The starting design is a nanobody directed at 7,8-dihydroneopterin aldolase from Reichenbachiella.

Target sequence: MTTIRLEGLDFFAHHGYYEEERKVGNKYTVDVEVLVNRTSYTDDDLDQTINYEEIYLTVSTIMSVSTKLLETLASSMCRELLKQFASVDQVTATVSKHNPPIKGVCNRASVTISQSR

Starting nanobody: EVQLVESGGGVVQPGGSLRLSCAASGFMSEFKVTYWYRQAAGIERELIASILSSGTTNYVDSVKGRFTISRDNSENTMYLQMNSLRAEDTGLYYCAAARINSRRRIDRYWGQGTLVTVSS

The two are predicted to dock like this:
């Protein structure tokens, strides 16, 4: 098993349960980890690895559609990446909202979802 | 050289329907994702719908249940079926697409737009 991570994918986006939150927008960070069913890399060949830009394209497309729940965003990323890459056995997605509107000081609120084939 | 050309725009009454088409000069099957955007006067262009090559669709809330994005790889065309049109849907509609090129990088393509006017 090989672990591939894209970390710190930053977005300004209009997610949130309340309409006022969606109007203002917020900063979000996405971290994605995929577990690939491959243990040997013998040919230094790009076809032996998952294209990071394809992962980014999927994540950015999901993040571009205003969505109420962080859980929905993370779940959609897991589901879609499993569909797109047959060699991937597990996807873990973390979606973090920066400076969430709660009482008190909070740097971020995060949801992590893992899905397996 | 991939080109995207929109068609099907026009004037329609509130409650009416239109189907927009976006013809690709290359192979539609090469696109990982295709999109529809709209731009109302004085507003920035907004994404309203997307369809991934897996078949997964996404819509903004303002069009869910009324608009359907689809693609037909055999005709190299994607579509936006617009039902129950409202005055707020008036604007210039653009198709867009992204593919992974032979150097494994993202290429993005835009059409020129087709005008939809919803008015009595």
């Amino acid at each position: 098993m090989t672990t591939i991570r894209l970390e710190g994918l930053d977005f300004f986006a209009h997610h949130g349960y309340y309409e006022e939150e969606r109007k203002v927008g917020n900063k979000y960070t996405v971290d994605v980890e995929v577990l690939v069913n491959r243990t040997s890399y013998t040919d230094d060949d790009l076809d032996q690895t998952i294209n990071y830009e394809e992962i980014y394209l999927t994540v950015s497309t999901i993040m571009s559609v205003s969505t109420k729940l962080l859980e929905t965003l993370a779940s959609s990323m897991c589901r879609e990446l499993l569909k797109q890459f047959a060699s991937v056995d597990q996807v873990t997605a973390t979606v973090s909202k920066h400076n969430p509107p709660i009482k008190g000081v909070c740097n971020r609120a995060s949801v992590t979802i893992s899905q397996s084939r | 050289e991939v080109q995207l050309v929109e068609s099907g725009g026009g004037v329609v009454q509130p409650g009416g329907s239109l189907r927009l088409s976006c013809a690709a000069s290359g192979f539609m099957s090469e696109f990982k994702v295709t999109y529809w955007y709209r731009q109302a006067a004085g507003i920035e262009r907004e994404l309203i719908a997307s369809i991934l090559s897996s078949g997964t669709t996404n819509y903004v809330d303002s069009v869910k249940g009324r608009f359907t994005i689809s693609r037909d790889n055999s005709e190299n065309t994607m579509y936006l079926q617009m039902n129950s049109l409202r005055a707020e849907d008036t604007g210039l509609y653009y198709c867009a697409a992204a593919r992974i090129n032979s150097r494994r990088r993202i290429d993005r393509y835009w059409g020129q737009g087709t005008l939809v006017t919803v008015s009595s």

Residues are numbered sequentially along each chain, without an antibody scheme. All structures and binding effects here are computed, not measured, and may be mistaken.

The nanobody sits on a mostly helical surface. Its Lys32, Val33, Ala98 and Ile106 gather around target Leu57, and its Tyr35 hydrogen-bonds to target Thr61. CDR2 meets target Glu80 and Lys83, while CDR3 reaches toward target Leu46, Asn51 and Glu53. Each variant is compared with the parent sequence, the best design up to that point.

## Variant 1: L52M+R104G+R105S

With L52M+R104G+R105S, predicted affinity rises. In CDR2, Met52 keeps the leucine's contact with target Glu80 and also reaches target Thr61 and Ile62, while binder Tyr35 gains packing against that threonine. In CDR3, removing the arginines gives up salt bridges to target Asp47 and Glu53, though the Gly104 backbone still bonds to target Asn51. Better packing may outweigh these losses, but no swap is tested alone. This becomes the parent sequence.

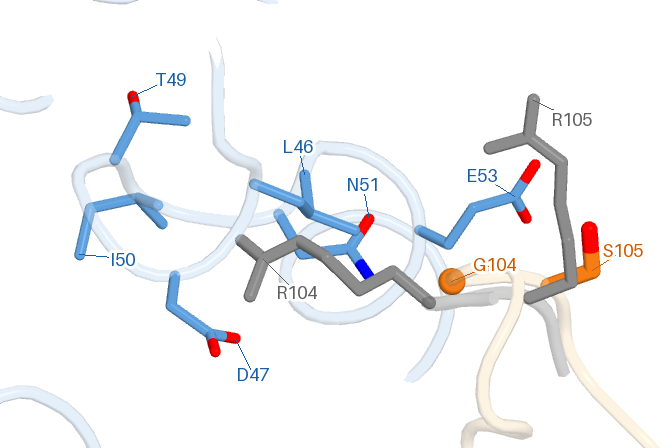
R104G and R105S near target Leu46, Asp47, Asn51 and Glu53, with old side chains in gray, new ones in orange and target residues in blue. Each close-up shows one of several predicted models, with close polar atoms joined by dashes; only those that persist from model to model count as bonds in the text.

## Variant 2: V33Y

Computed binding goes down sharply with V33Y. This CDR1 valine rests against target Leu57. Tyrosine keeps that contact and adds hydrogen bonds to target Thr58 and Gln84, but binder Met52 loses its packing with target Thr61, as does binder Ser54 with target Lys83. The ring probably crowds CDR2, so its own contacts come at its neighbours' expense. Val33 stays.

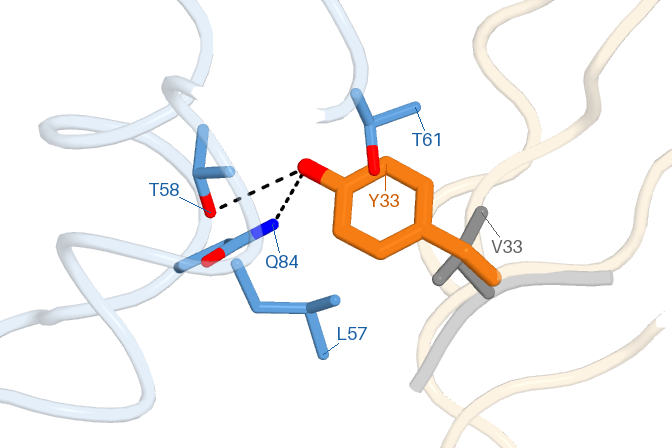
V33Y among target Leu57, Thr58, Thr61 and Gln84.

## Variant 3: Y35F+I100Y+I106V

Y35F+I100Y+I106V is expected to reduce affinity greatly. The complex cannot be modelled reliably, so only the old contacts offer clues. Phenylalanine lacks the hydroxyl that lets binder Tyr35 bond to target Thr61. In CDR3, tyrosine adds bulk where Ile100 meets target Glu53 and Glu54, and valine trims Ile106 beside target Leu57. Any of these could matter, and none is kept.

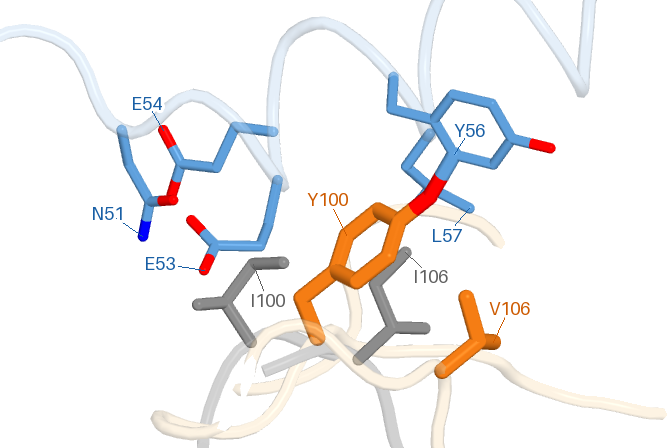
I100Y and I106V with target Glu53, Glu54 and Leu57.

## Variant 4: G104R

G104R leaves predicted affinity about level. The restored CDR3 arginine lies against target Leu46 and Asn51 and keeps the backbone hydrogen bond that glycine makes. Its side chain apparently adds little, which suggests that the gain in variant 1 comes from one or both of the other swaps. The parent sequence retains Gly104.

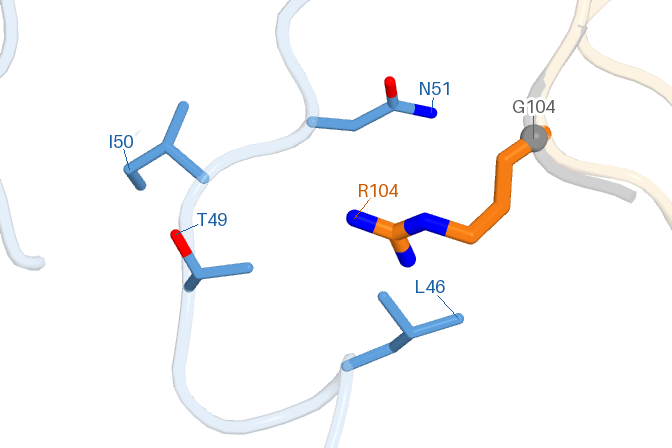
G104R beside target Leu46 and Asn51.

## Variant 5: K32A+Y59R+G104T

Predicted affinity falls steeply for K32A+Y59R+G104T. In CDR1, alanine loses the lysine's salt bridge to target Glu54 and most of its contact with target Leu57. Binder position 59, in CDR2, only grazes target Val65 before and after, and binder Thr104 touches target Asn51 without the backbone bond. The loss at position 32 is a plausible cause, though it is not isolated. All three swaps are dropped.

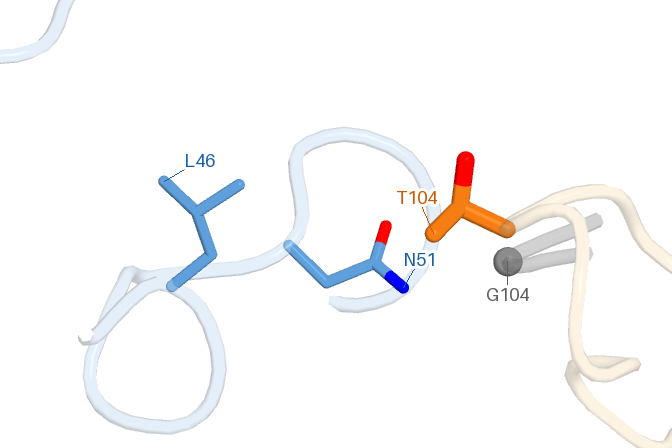
G104T next to target Leu46 and Asn51.

## Variant 6: K32N+S105Y+I106Y

K32N+S105Y+I106Y sends computed binding far down, and the variant has no dependable placement on the target. Asparagine removes the charge that pairs with target Glu54. Two large rings enter CDR3, where Ser105 skims target Glu53 and Ile106 fits against target Leu57. Crowding is possible, but the cause is unresolved. The parent sequence stands.

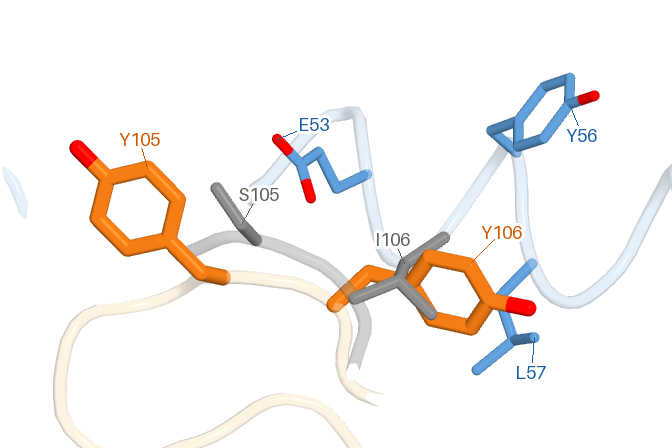
I106Y and S105Y with target Glu53, Tyr56 and Leu57.

## Variant 7: S50T+I100H+R103I

For S50T+I100H+R103I, predicted affinity falls. In CDR3, His100 keeps the contacts with target Glu53 and Glu54, and position 103 loses only a marginal touch on target Leu46. Thr50 in CDR2 now presses against target Thr61, as does binder Val33, while binder Tyr35 loses both its hydrogen bond and its packing there. The backbone bond from binder Gly104 also disappears. Displacing Tyr35 may be the main cost. The swaps are set aside.

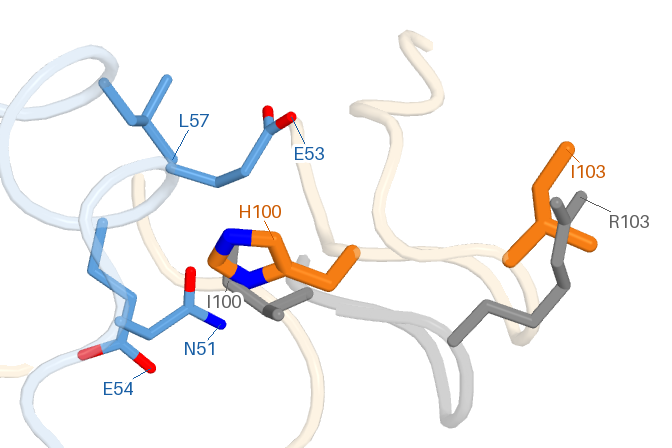
I100H and R103I with target Asn51, Glu53 and Glu54.

## Variant 8: S54T

S54T is expected to enhance affinity. The CDR2 serine hydrogen-bonds to target Glu80, touches target Lys83 and bonds to that lysine through its backbone. Threonine preserves all this and adds packing against target Glu80 and Gln84. Its extra methyl group seems to fill space without sacrificing the hydroxyl. Thr54 joins the parent sequence.

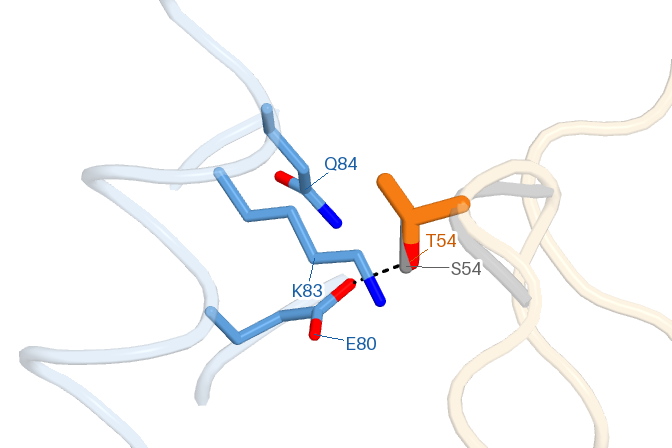
S54T beside target Glu80, Lys83 and Gln84.

## Variant 9: M52F

Computed binding goes up with M52F. Like methionine, phenylalanine contacts target Thr61, Ile62 and Glu80, and it also reaches target Thr58. Binder Thr54 loses its backbone bond to target Lys83, and binder Thr56 its packing with target Glu80. A broad, rigid ring plausibly fills this patch between helices well enough to compensate. Phe52 is carried forward.

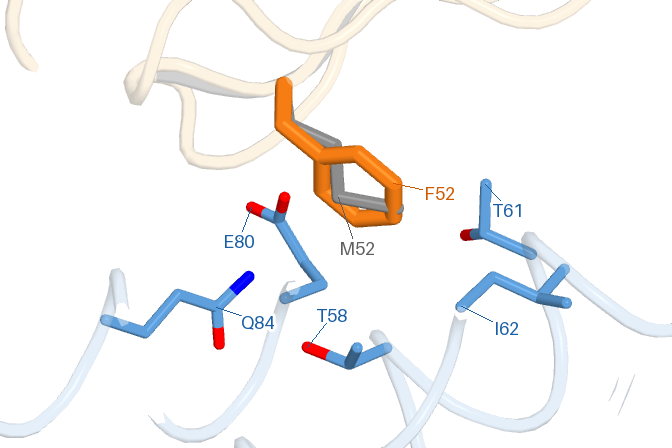
M52F among target Thr58, Thr61, Ile62 and Glu80.

## Variant 10: G104A

Predicted affinity hardly moves with G104A. Alanine preserves the backbone hydrogen bond to target Asn51, and its methyl group finds no new partner, which fits the neutral result. Gly104 remains.

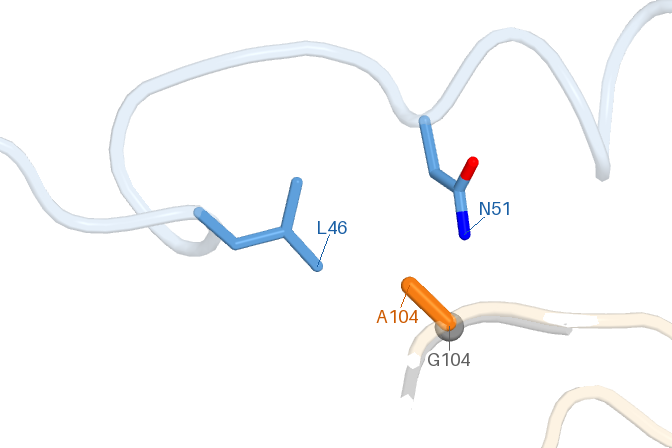
G104A near target Leu46 and Asn51.

## Variant 11: K32N

On its own, K32N leaves computed binding essentially unchanged. Asparagine replaces the salt bridge to target Glu54 with a hydrogen bond and still lies against target Leu57. A neutral polar contact therefore seems sufficient. This points toward the tyrosines as the problem in variant 6, although the parent sequence differs there. Lys32 is retained.

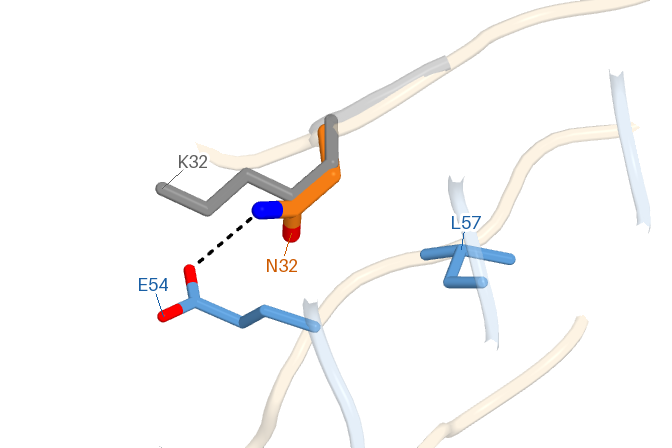
K32N with target Glu54 and Leu57.

## Variant 12: R108Y

R108Y is expected to make little difference to affinity. The CDR3 arginine only brushes target Leu57 and Ser60, whereas tyrosine settles against that leucine. Several binder residues already surround it, so another may have little left to bury. The swap is not adopted.

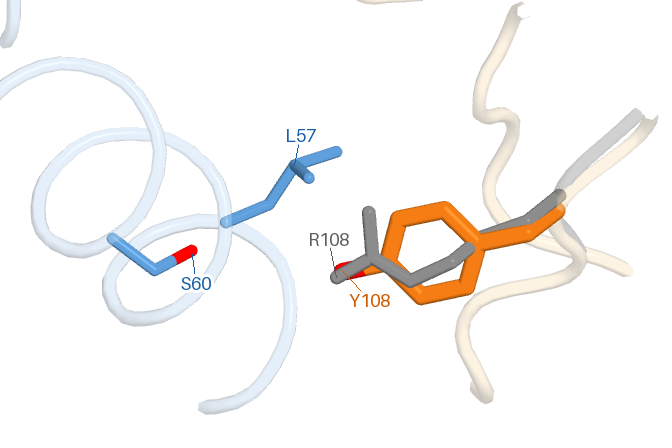
R108Y beside target Leu57 and Ser60.

## Variant 13: G104S

Computed binding holds steady with G104S. Serine makes only glancing contact with target Leu46, Asn51 and Glu53, and the backbone hydrogen bond is gone. That bond thus appears dispensable. The parent sequence is unchanged.

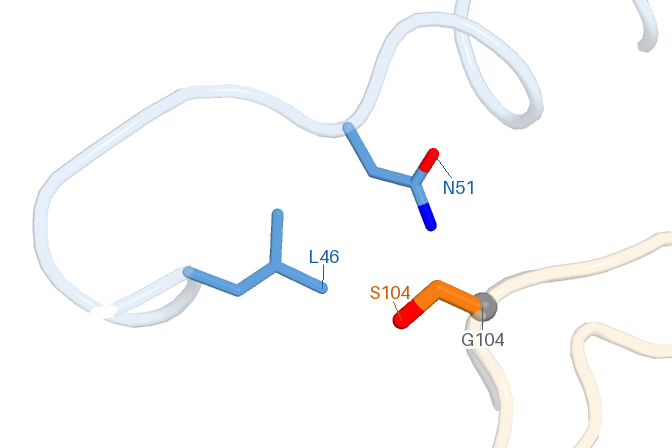
G104S near target Leu46 and Asn51.

## Variant 14: T56I

Predicted affinity falls with T56I. This CDR2 threonine hydrogen-bonds to target Glu80 and Lys83. Isoleucine touches both, and target Arg79 too, but has no hydroxyl to offer. Although binder Thr54 regains its backbone bond, a nonpolar side chain probably suits these charged neighbours poorly. Thr56 stays.

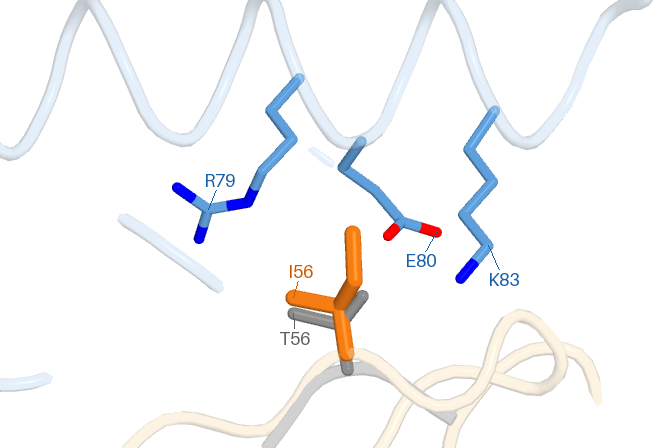
T56I among target Arg79, Glu80 and Lys83.

## Variant 15: A98L

A98L is expected to reduce affinity. Both residues at this CDR3 position sit against target Leu57, so the contacts do not explain the drop. Leucine may simply be too large for the space. Ala98 is kept.

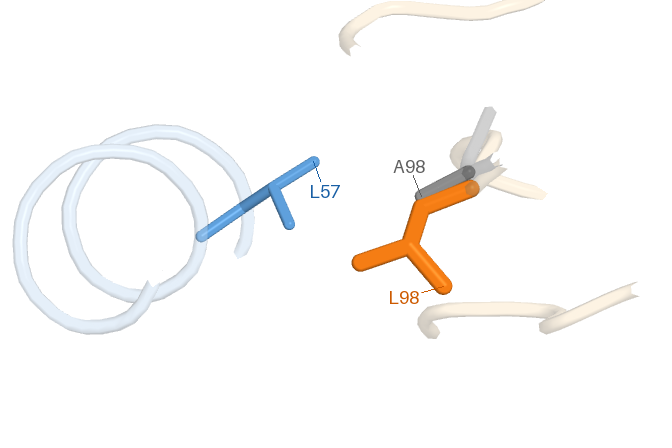
A98L next to target Leu57.

## Variant 16: T56S

With T56S, computed binding stays about the same. Serine maintains the hydrogen bonds to target Glu80 and Lys83. Read alongside T56I, this suggests that the hydroxyl matters here and the methyl group does not. The parent sequence keeps Thr56.

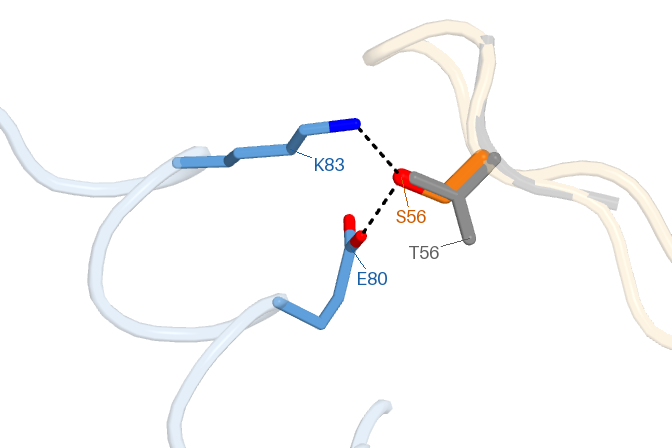
T56S beside target Glu80 and Lys83.

## The resulting design

The best design overall is variant 9, which differs from the start by L52F+S54T+R104G+R105S. Its predicted affinity is far higher than the starting design's, and its interface is modelled with confidence.

Final nanobody: EVQLVESGGGVVQPGGSLRLSCAASGFMSEFKVTYWYRQAAGIERELIASIFSTGTTNYVDSVKGRFTISRDNSENTMYLQMNSLRAEDTGLYYCAAARINSRGSIDRYWGQGTLVTVSS

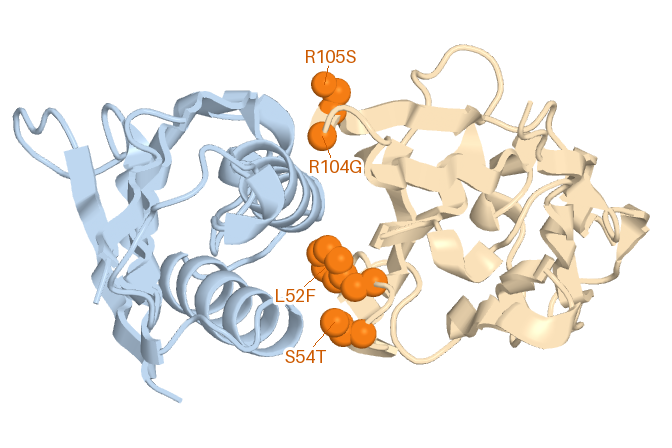
The whole final complex, with the target in pale blue, the binder in pale orange and side chains that differ from the start as orange spheres.

Against this target, the predictions favor a CDR2 that combines close packing with hydroxyl groups. Phenylalanine at binder position 52 covers target Thr58, Thr61 and Ile62, while threonine at 54 and threonine or serine at 56 engage target Glu80 and Lys83. Around target Leu57, they favor keeping the binder's compact, nonpolar Val33, Ala98 and Ile106, with lysine or asparagine at 32 to reach target Glu54. Binder Tyr35 and Ile100 also seem worth preserving, though, like Ile106, they are changed only in combinations.

Added contacts at binder positions 104 and 108 bring no predicted benefit. The changes to avoid are extra bulk at 33 or 98, loss of the hydroxyl at 56, and probably anything that pulls binder Tyr35 away from target Thr61.